Designing a minibinder against a bacterial hydrogenase maturation protease

This site on the bacterial hydrogenase maturation protease poses a problem of mixed chemistry. Its helices and loops expose aromatic rings, alanines, prolines and aliphatic side chains, interspersed with charges. A binder has to cover the nonpolar surface without burying those charges unpaired. All structures and binding effects described here were computed, and none was measured.

Target sequence: MKTLVIGLGNPILTDDGVGVYVAWAVRNALPPEADVDVIELSLGGLSLMEAMVGYERVILVDALLAPPEEAGQVVQFNAGHLPATLNSASAHDVDLPTALQVGRRLGASLPDDENIQIVAIKAHEVLTFGGSPTPPVRAAIPEATVRVLGLLGVLLDPAGGDESVPSRPTVNGGSDGLS

Starting binder, 69 residues: MSPSIASVLNELIDRFDDAEEAAEYFKENYPDLYQKMRNADGDFFDDFADEFMVGLFATLARLKEAARQ

Modelled complex:
């Protein structure tokens, strides 16, 4: 099933670019046989929805506007459980539920809400010109990258050498269950 | 046949408890992959690569510890 990773933001706006930096790191880390497309977008709304058409799973990486003391915190949710404040606190004009509804009403093949995962990095400096993230947001890039790679199932062997297959069919969490 | 950065991270997650030690091992033993990370799109990773690799291994160590419970 085809998976899309989208880095949202604009790298010239200081912390607003953090989703793009994570997308670059993810693309660079993936094995060449991975069936994963990675793109960057600076626009939300209908443009974001249109990019998702034909994918079964989407992982969005985005800045989430927050007070400076929260900058660098990484949070994760899906499109079926968006907090009410996310749309008003997003650094980008992302009205994702409305755009998805429009696309589905027009017959677009879009992922189910539970298969649209969001990895958000809390950030404060999203409207100031700057060519690199602030220190706390910069320090969050590795964690966000690992979370995306984990969702993609390319980092799945925490137990190491135990390859025993459970007597039941697949392991919990949707991984292939064997590592 | 060449390993990916993700596959090397999987190999190394169980070999090191110290994130800085793991990152240094990666840099010394997979210099082509390290250079690939430095050359990721945009100039950002040129100066950030050492900090980024330490952060990756520190995150993986935290996740490994959480999974053991």
């Amino acid at each position: 099933m085809k998976t899309l990773v989208i880095g949202l933001g604009n790298p010239i706006l200081t912390d607003d670019g953090v989703g793009v930096y994570v997308a670059w790191a993810v693309r660079n880390a993936l094995p060449p046989e991975a069936d994963v497309d990675v793109i960057e977008l600076s626009l939300g709304g209908l443009s974001l929805m249109e990019a998702m058409v034909g994918y079964e799973r989407v992982i969005l990486v985005d800045a989430l506007l927050a007070p400076p003391e929260e900058a660098g915190q990484v949070v994760q949710f899906n499109a079926g459980h968006l907090p009410a404040t996310l749309n008003s606190a997003s650094a980008h004009d992302v009205d994702l539920p409305t755009a998805l509804q429009v696309g589905r009403r027009l017959g677009a093949s879009l992922p189910d809400d539970e298969n649209i995962q969001i990895v958000a990095i809390k950030a404060h400096e999203v409207l100031t010109f700057g060519g690199s993230p602030t220190p706390p947001v910069r320090a969050a890039i590795p964690e966000a990258t690992v979370r995306v790679l984990g969702l993609l199932g390319v980092l799945l062997d925490p137990a190491g050498g135990d390859e025993s297959v459970p007597s039941r069919p697949t392991v919990n969490g949707g991984s292939d269950g064997l590592s | 046949m060449s390993p990916s950065i993700a596959s090397v991270l999987n190999e190394l997650i169980d070999r090191f408890d110290d994130a800085e030690e793991a990152a240094e091992y990666f840099k010394e033993n997979y210099p082509d992959l390290y250079q690939k990370m430095r050359n990721a799109d945009g100039d950002f990773f040129d100066d950030f690569a050492d900090e980024f690799m330490v952060g990756l291994f520190a995150t993986l160590a935290r996740l490994k510890e959480a999974a053991r419970q």

In the starting model, binder helix 4 laid F44, F48, F52 and L56 along the target stretch from R138 to T145, while binder E51 and R62 formed salt bridges with target R138 and E143. Binder helix 1 met target A29, V154 and L155. Each round mutated the baseline, the best design up to that point.

Round 1. The binder bearing D46F was predicted to engage the target more tightly than the baseline did. Neither residue at this helix 4 position made a steady target contact, and binder F44 lost its contact with target S132. The contacts did not explain the gain. D46F was carried forward.

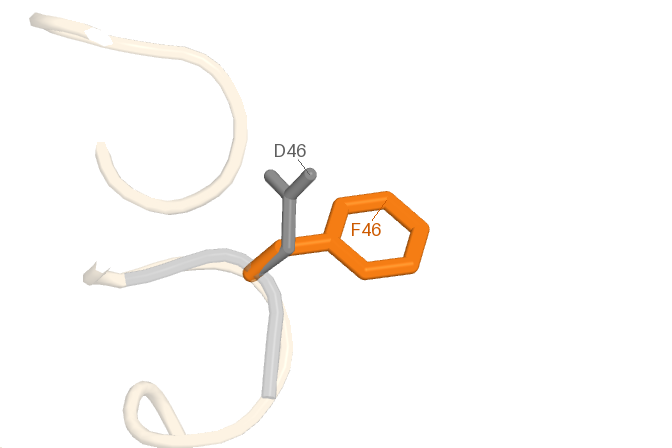
D46F, with the old binder overlaid on the new pose, the old side chain gray and the new one orange; target residues, blue in these close-ups, are too distant to appear. Only one of the repeated predictions is pictured each time, with dashes for its possible hydrogen bonds; the text follows the consensus of the predictions, so the two can differ.

Round 2. The predicted consequence of Y30F, L60S and R62Q was greatly weakened binding, with no reliable pose. Binder Y30, in a loop, had made no steady target contact. On helix 4, L60 had rested against target V146 and R62 had paired with target E143. Losing both a nonpolar contact and a charge pair was a plausible cause, though their shares could not be separated. The baseline stood.

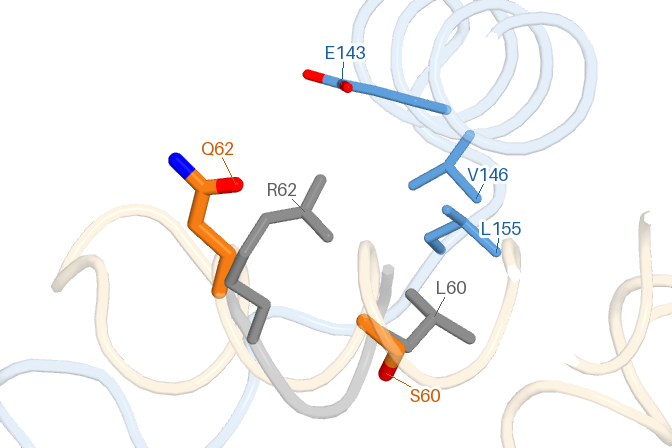
R62Q and L60S, overlaid on the earlier pose, with target E143, V146 and L155.

Round 3. I5V, F45Y and F52E together rendered the binder far less potent in the prediction, and its pose moved. On helix 1, V5 kept the contact with target A29. On helix 4, Y45 met target W24 in place of A25. F52 had covered target A25, I141, P142 and T145, whereas E52 kept only P142 of these and formed a salt bridge with R138. That charge pair was probably a poor exchange for a ring on a largely nonpolar patch. All three mutations were dropped.

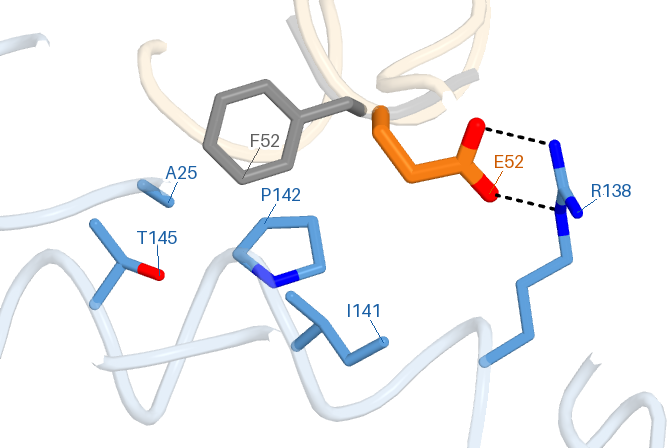
F52E with target A25, R138, I141, P142 and T145.

Round 4. With A6E alone, the binder was expected to engage the target far less tightly than the baseline, and it could not be placed with confidence. Binder A6, on helix 1, had made a backbone-to-backbone hydrogen bond with target A29 and lain against target V154. So close an approach probably left little room for a larger, more polar side chain. Alanine was retained.

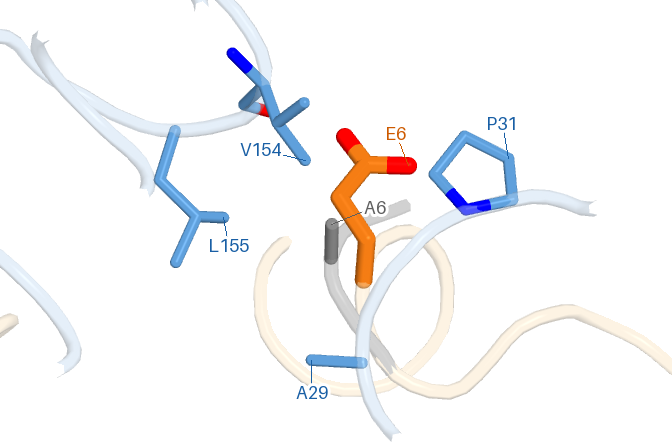
A6E with target A29, P31, V154 and L155.

Round 5. The computed consequence of I5V, A40I and D47E was strengthened binding. Binder V5 still met target A29, and position 47 on helix 4 still had no steady partner. In the binder loop, A40 had only grazed target N28, but I40 lay against both N28 and W24. Binder F44 also regained target S132, and binder A67 reached target A159. Covering the tryptophan with a larger hydrophobic group was the likeliest benefit, although A40I was not isolated. The result also suggested that I5V had not driven the loss in round 3. All three mutations entered the baseline.

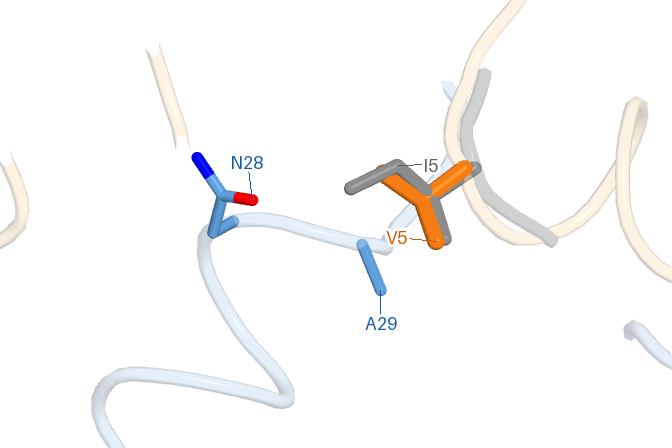
I5V with target N28 and A29.

Round 6. A6S, F48H and E51G were predicted to leave the binder much less potent, with no dependable pose. Serine put a hydroxyl into the close approach to target A29 and V154. On helix 4, histidine replaced the nonpolar ring that had lain on target R138, I141 and P142, and glycine removed the salt bridge to R138 and may have loosened the helix. Any of these could have been responsible, and none was kept.

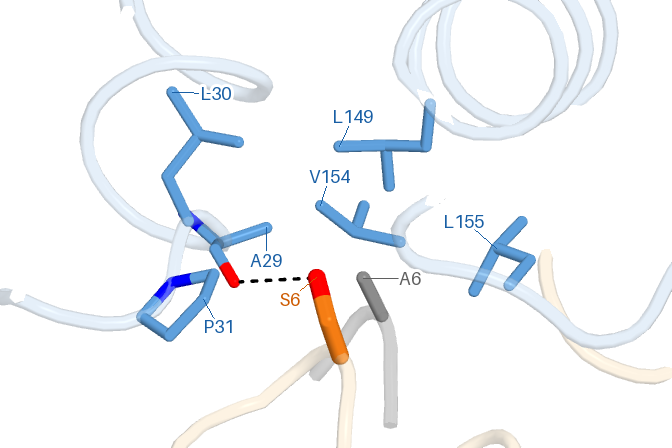
A6S with target A29, L30, P31, L149, V154 and L155.

Round 7. The binder bearing R15E was modelled as engaging the target about as tightly as the baseline. This loop position had no steady target contact with either charge, which probably explained why the reversal mattered so little. R15 stayed.

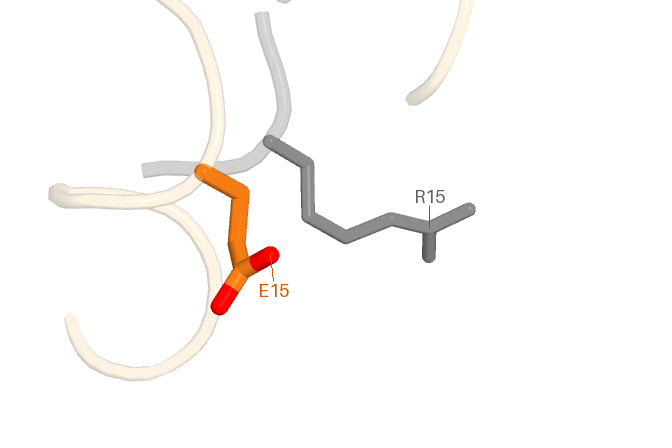
R15E, with no target residue near enough to be drawn.

Round 8. For N10S, A49T and E51D, the predicted consequence was sharply weakened binding and a displaced pose. Binder N10, on helix 1, had hydrogen-bonded to the backbone of target V154 and L156 and rested on L155 and L156, but S10 merely brushed that loop. On helix 4, D51 lost the salt bridge to target R138, and position 49 had no steady contact before or after. Binder F44 also came away from target R138 and I141. Serine and aspartate may simply have been too short to reach the old partners. The baseline was unchanged.

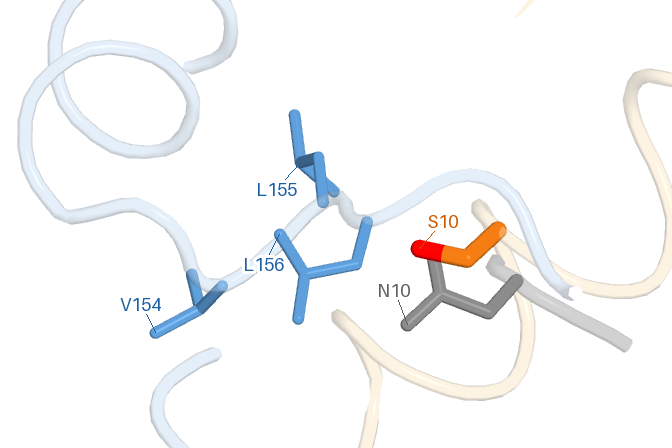
N10S with target V154, L155 and L156.

Round 9. M1P, L33T and M37I rendered the binder more potent than the baseline in the model. Position 1 gave up a faint contact with target E33. On helix 3, binder position 33 still had no steady contact, and I37 grazed target N28 as methionine had. Elsewhere, binder K36 gained a backbone hydrogen bond to N28, while binder A67 lost its hold on target A159. Helix 3 may have been seated slightly differently, but the mutated residues' own contacts did not account for the gain. All three were carried forward.

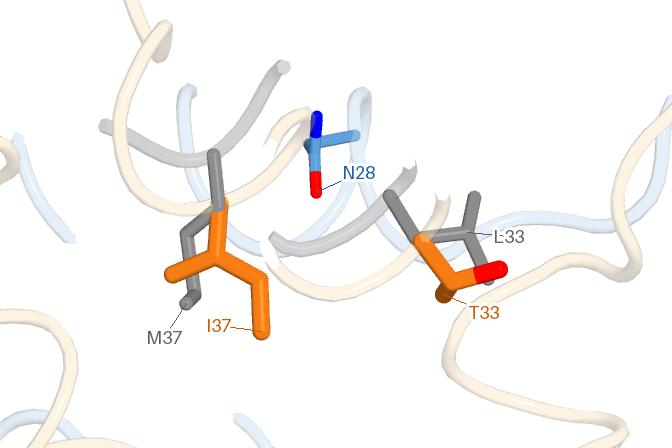
M37I and L33T with target N28.

Round 10. The binder bearing I37Q, D41M and A67E was predicted to engage the target less tightly than the baseline, in a shifted pose. Q37 made new hydrogen bonds to target N28 and the backbone of A25. However, M41 in the loop lost the aspartate's contact with target W24, and E67 on helix 4 lost a faint one with target A159. Binder K36 gave up its hydrogen bond to N28, and F44 moved from target S132 and P133 toward W24. The new hydrogen bonds apparently did not repay the rearrangement, and the set was dropped.

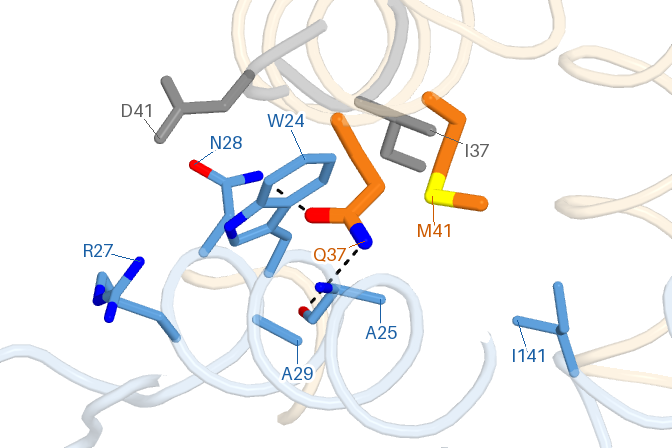
I37Q and D41M with target W24, A25, R27, N28, A29 and I141.

Round 11. The expected consequence of I37V, F44L and E51A was severely weakened binding, and no trustworthy pose emerged. Binder I37 had only skimmed target N28, but F44 had spanned target Y21, S132, P133, R138 and I141, a pocket that leucine would probably fill less well. Alanine also removed the salt bridge to R138. Every replacement of E51 came with a large predicted loss, though always alongside other mutations. The baseline stood.

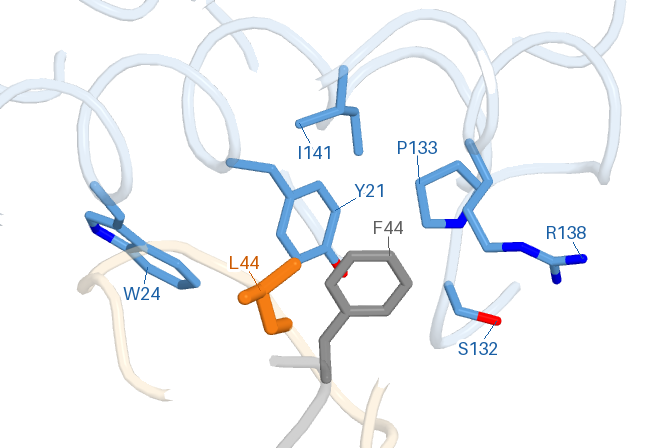
F44L, overlaid on the earlier pose, with target Y21, W24, S132, P133, R138 and I141.

Round 12. N10E, F52S and G55W made the binder far less potent by prediction, leaving its placement unresolved. Glutamate lacked the amide donor with which binder N10 could bond to the target backbone. Serine, like glutamate in round 3, took the ring at position 52 off its nonpolar patch. Tryptophan may have crowded target P142, which G55 on helix 4 had just reached. None was kept.

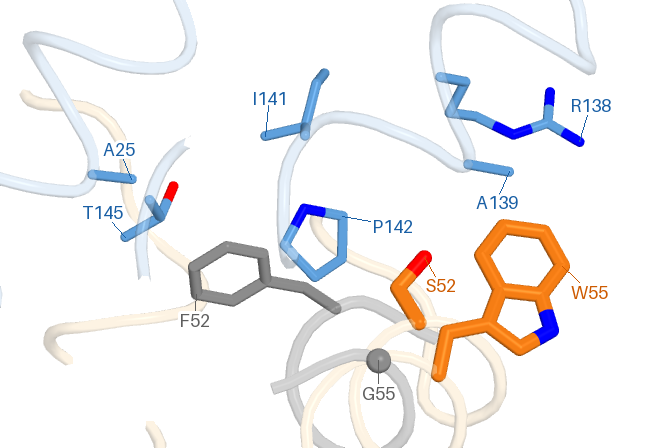
G55W and F52S, overlaid on the earlier pose, with target A25, R138, A139, I141, P142 and T145.

Round 13. Bearing A6M, L56V and K64W, the binder was computed to engage the target much less tightly, without a convincing pose. Methionine, like glutamate and serine, exceeded alanine in size at the snug position 6. On helix 4, valine shortened a side chain that had covered target P142, T145 and V146, and tryptophan added bulk where K64 had grazed target P158. Crowding and lost coverage were both possible causes, and the set was discarded.

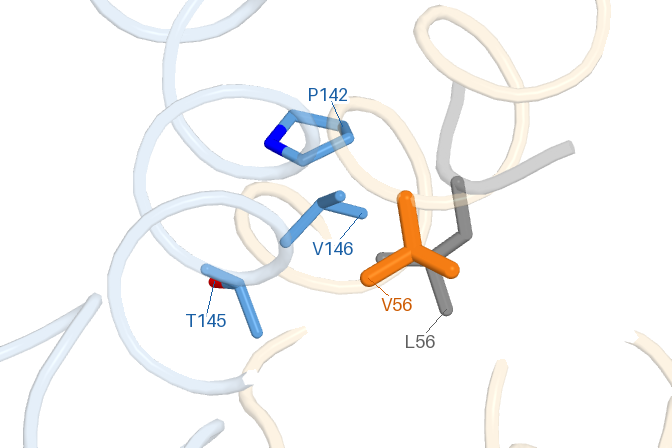
L56V, overlaid on the earlier pose, with target P142, T145 and V146.

Round 14. The modelled consequence of K36R, F48Y and L56Q was greatly weakened binding, again with no reliable pose. Arginine kept the charge at position 36, which had made the backbone hydrogen bond to target N28. Tyrosine added a hydroxyl to the ring lying on target R138, I141 and P142, and glutamine brought an amide to the patch at P142, T145 and V146. Polar groups may have suited these surfaces poorly, but no mutation was isolated. The baseline was retained.

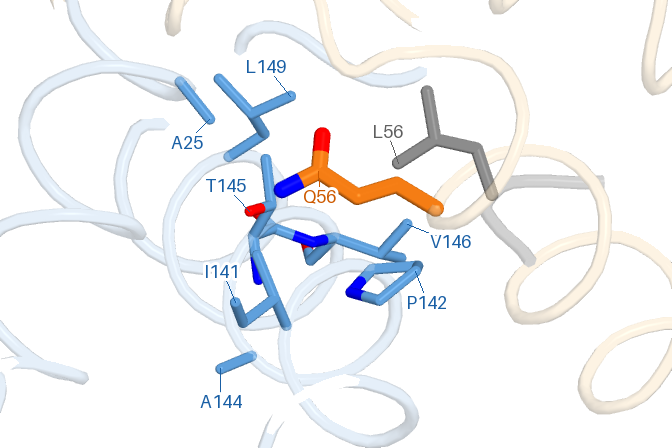
L56Q, overlaid on the earlier pose, with target A25, I141, P142, A144, T145, V146 and L149.

Round 15. S4V, R62N and K64A were expected to render the binder far less potent, and its pose was uncertain. Binder S4, in the loop before helix 1, had rested on target P31, while K64 had made only slight contact with target P158. Asparagine, like glutamine in round 2, could not preserve the salt bridge from position 62 to target E143, a plausible but unproven cause. The mutations were dropped.

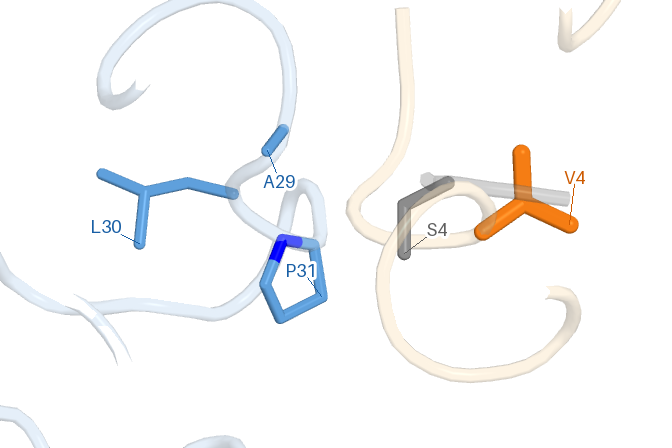
S4V, overlaid on the earlier pose, with target A29, L30 and P31.

The best design overall came from round 9 and carried M1P, I5V, L33T, M37I, A40I, D46F and D47E. It was predicted to bind far better than the start, with a confidently modelled interface.

Final binder: PSPSVASVLNELIDRFDDAEEAAEYFKENYPDTYQKIRNIDGDFFFEFADEFMVGLFATLARLKEAARQ

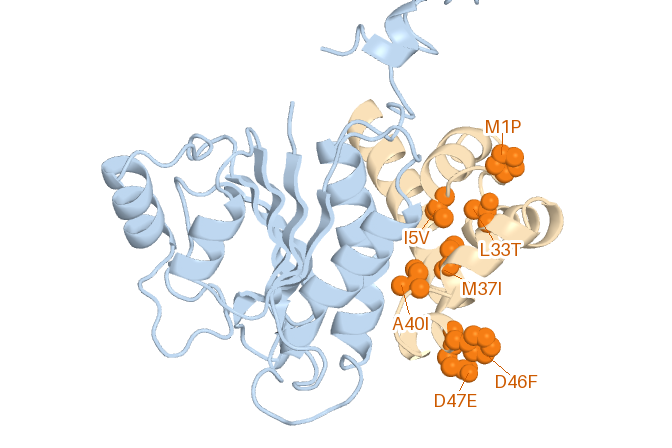
The final complex, with the target pale blue, the binder pale orange and side chains that differ from the start as orange spheres.

The predictions favored a nonpolar face on binder helix 4, with phenylalanines at 44, 48 and 52 and leucines at 56 and 60 covering target Y21, A25, I141, P142, T145 and V146. Beside it, they favored long charged side chains, E51 for target R138 and R62 for target E143. Helix 1 fared best with a small alanine at 6 against target A29 and V154, and an asparagine at 10 bonding to the backbone of target V154 and L156. Isoleucine at 40 appeared to suit target W24 and N28. The changes to avoid were enlarging position 6, shrinking or adding polarity to the nonpolar face, and shortening or neutralizing the salt-bridge partners. Of these, only the sensitivity of position 6 was shown by a single mutation, and the rest was inferred from combinations.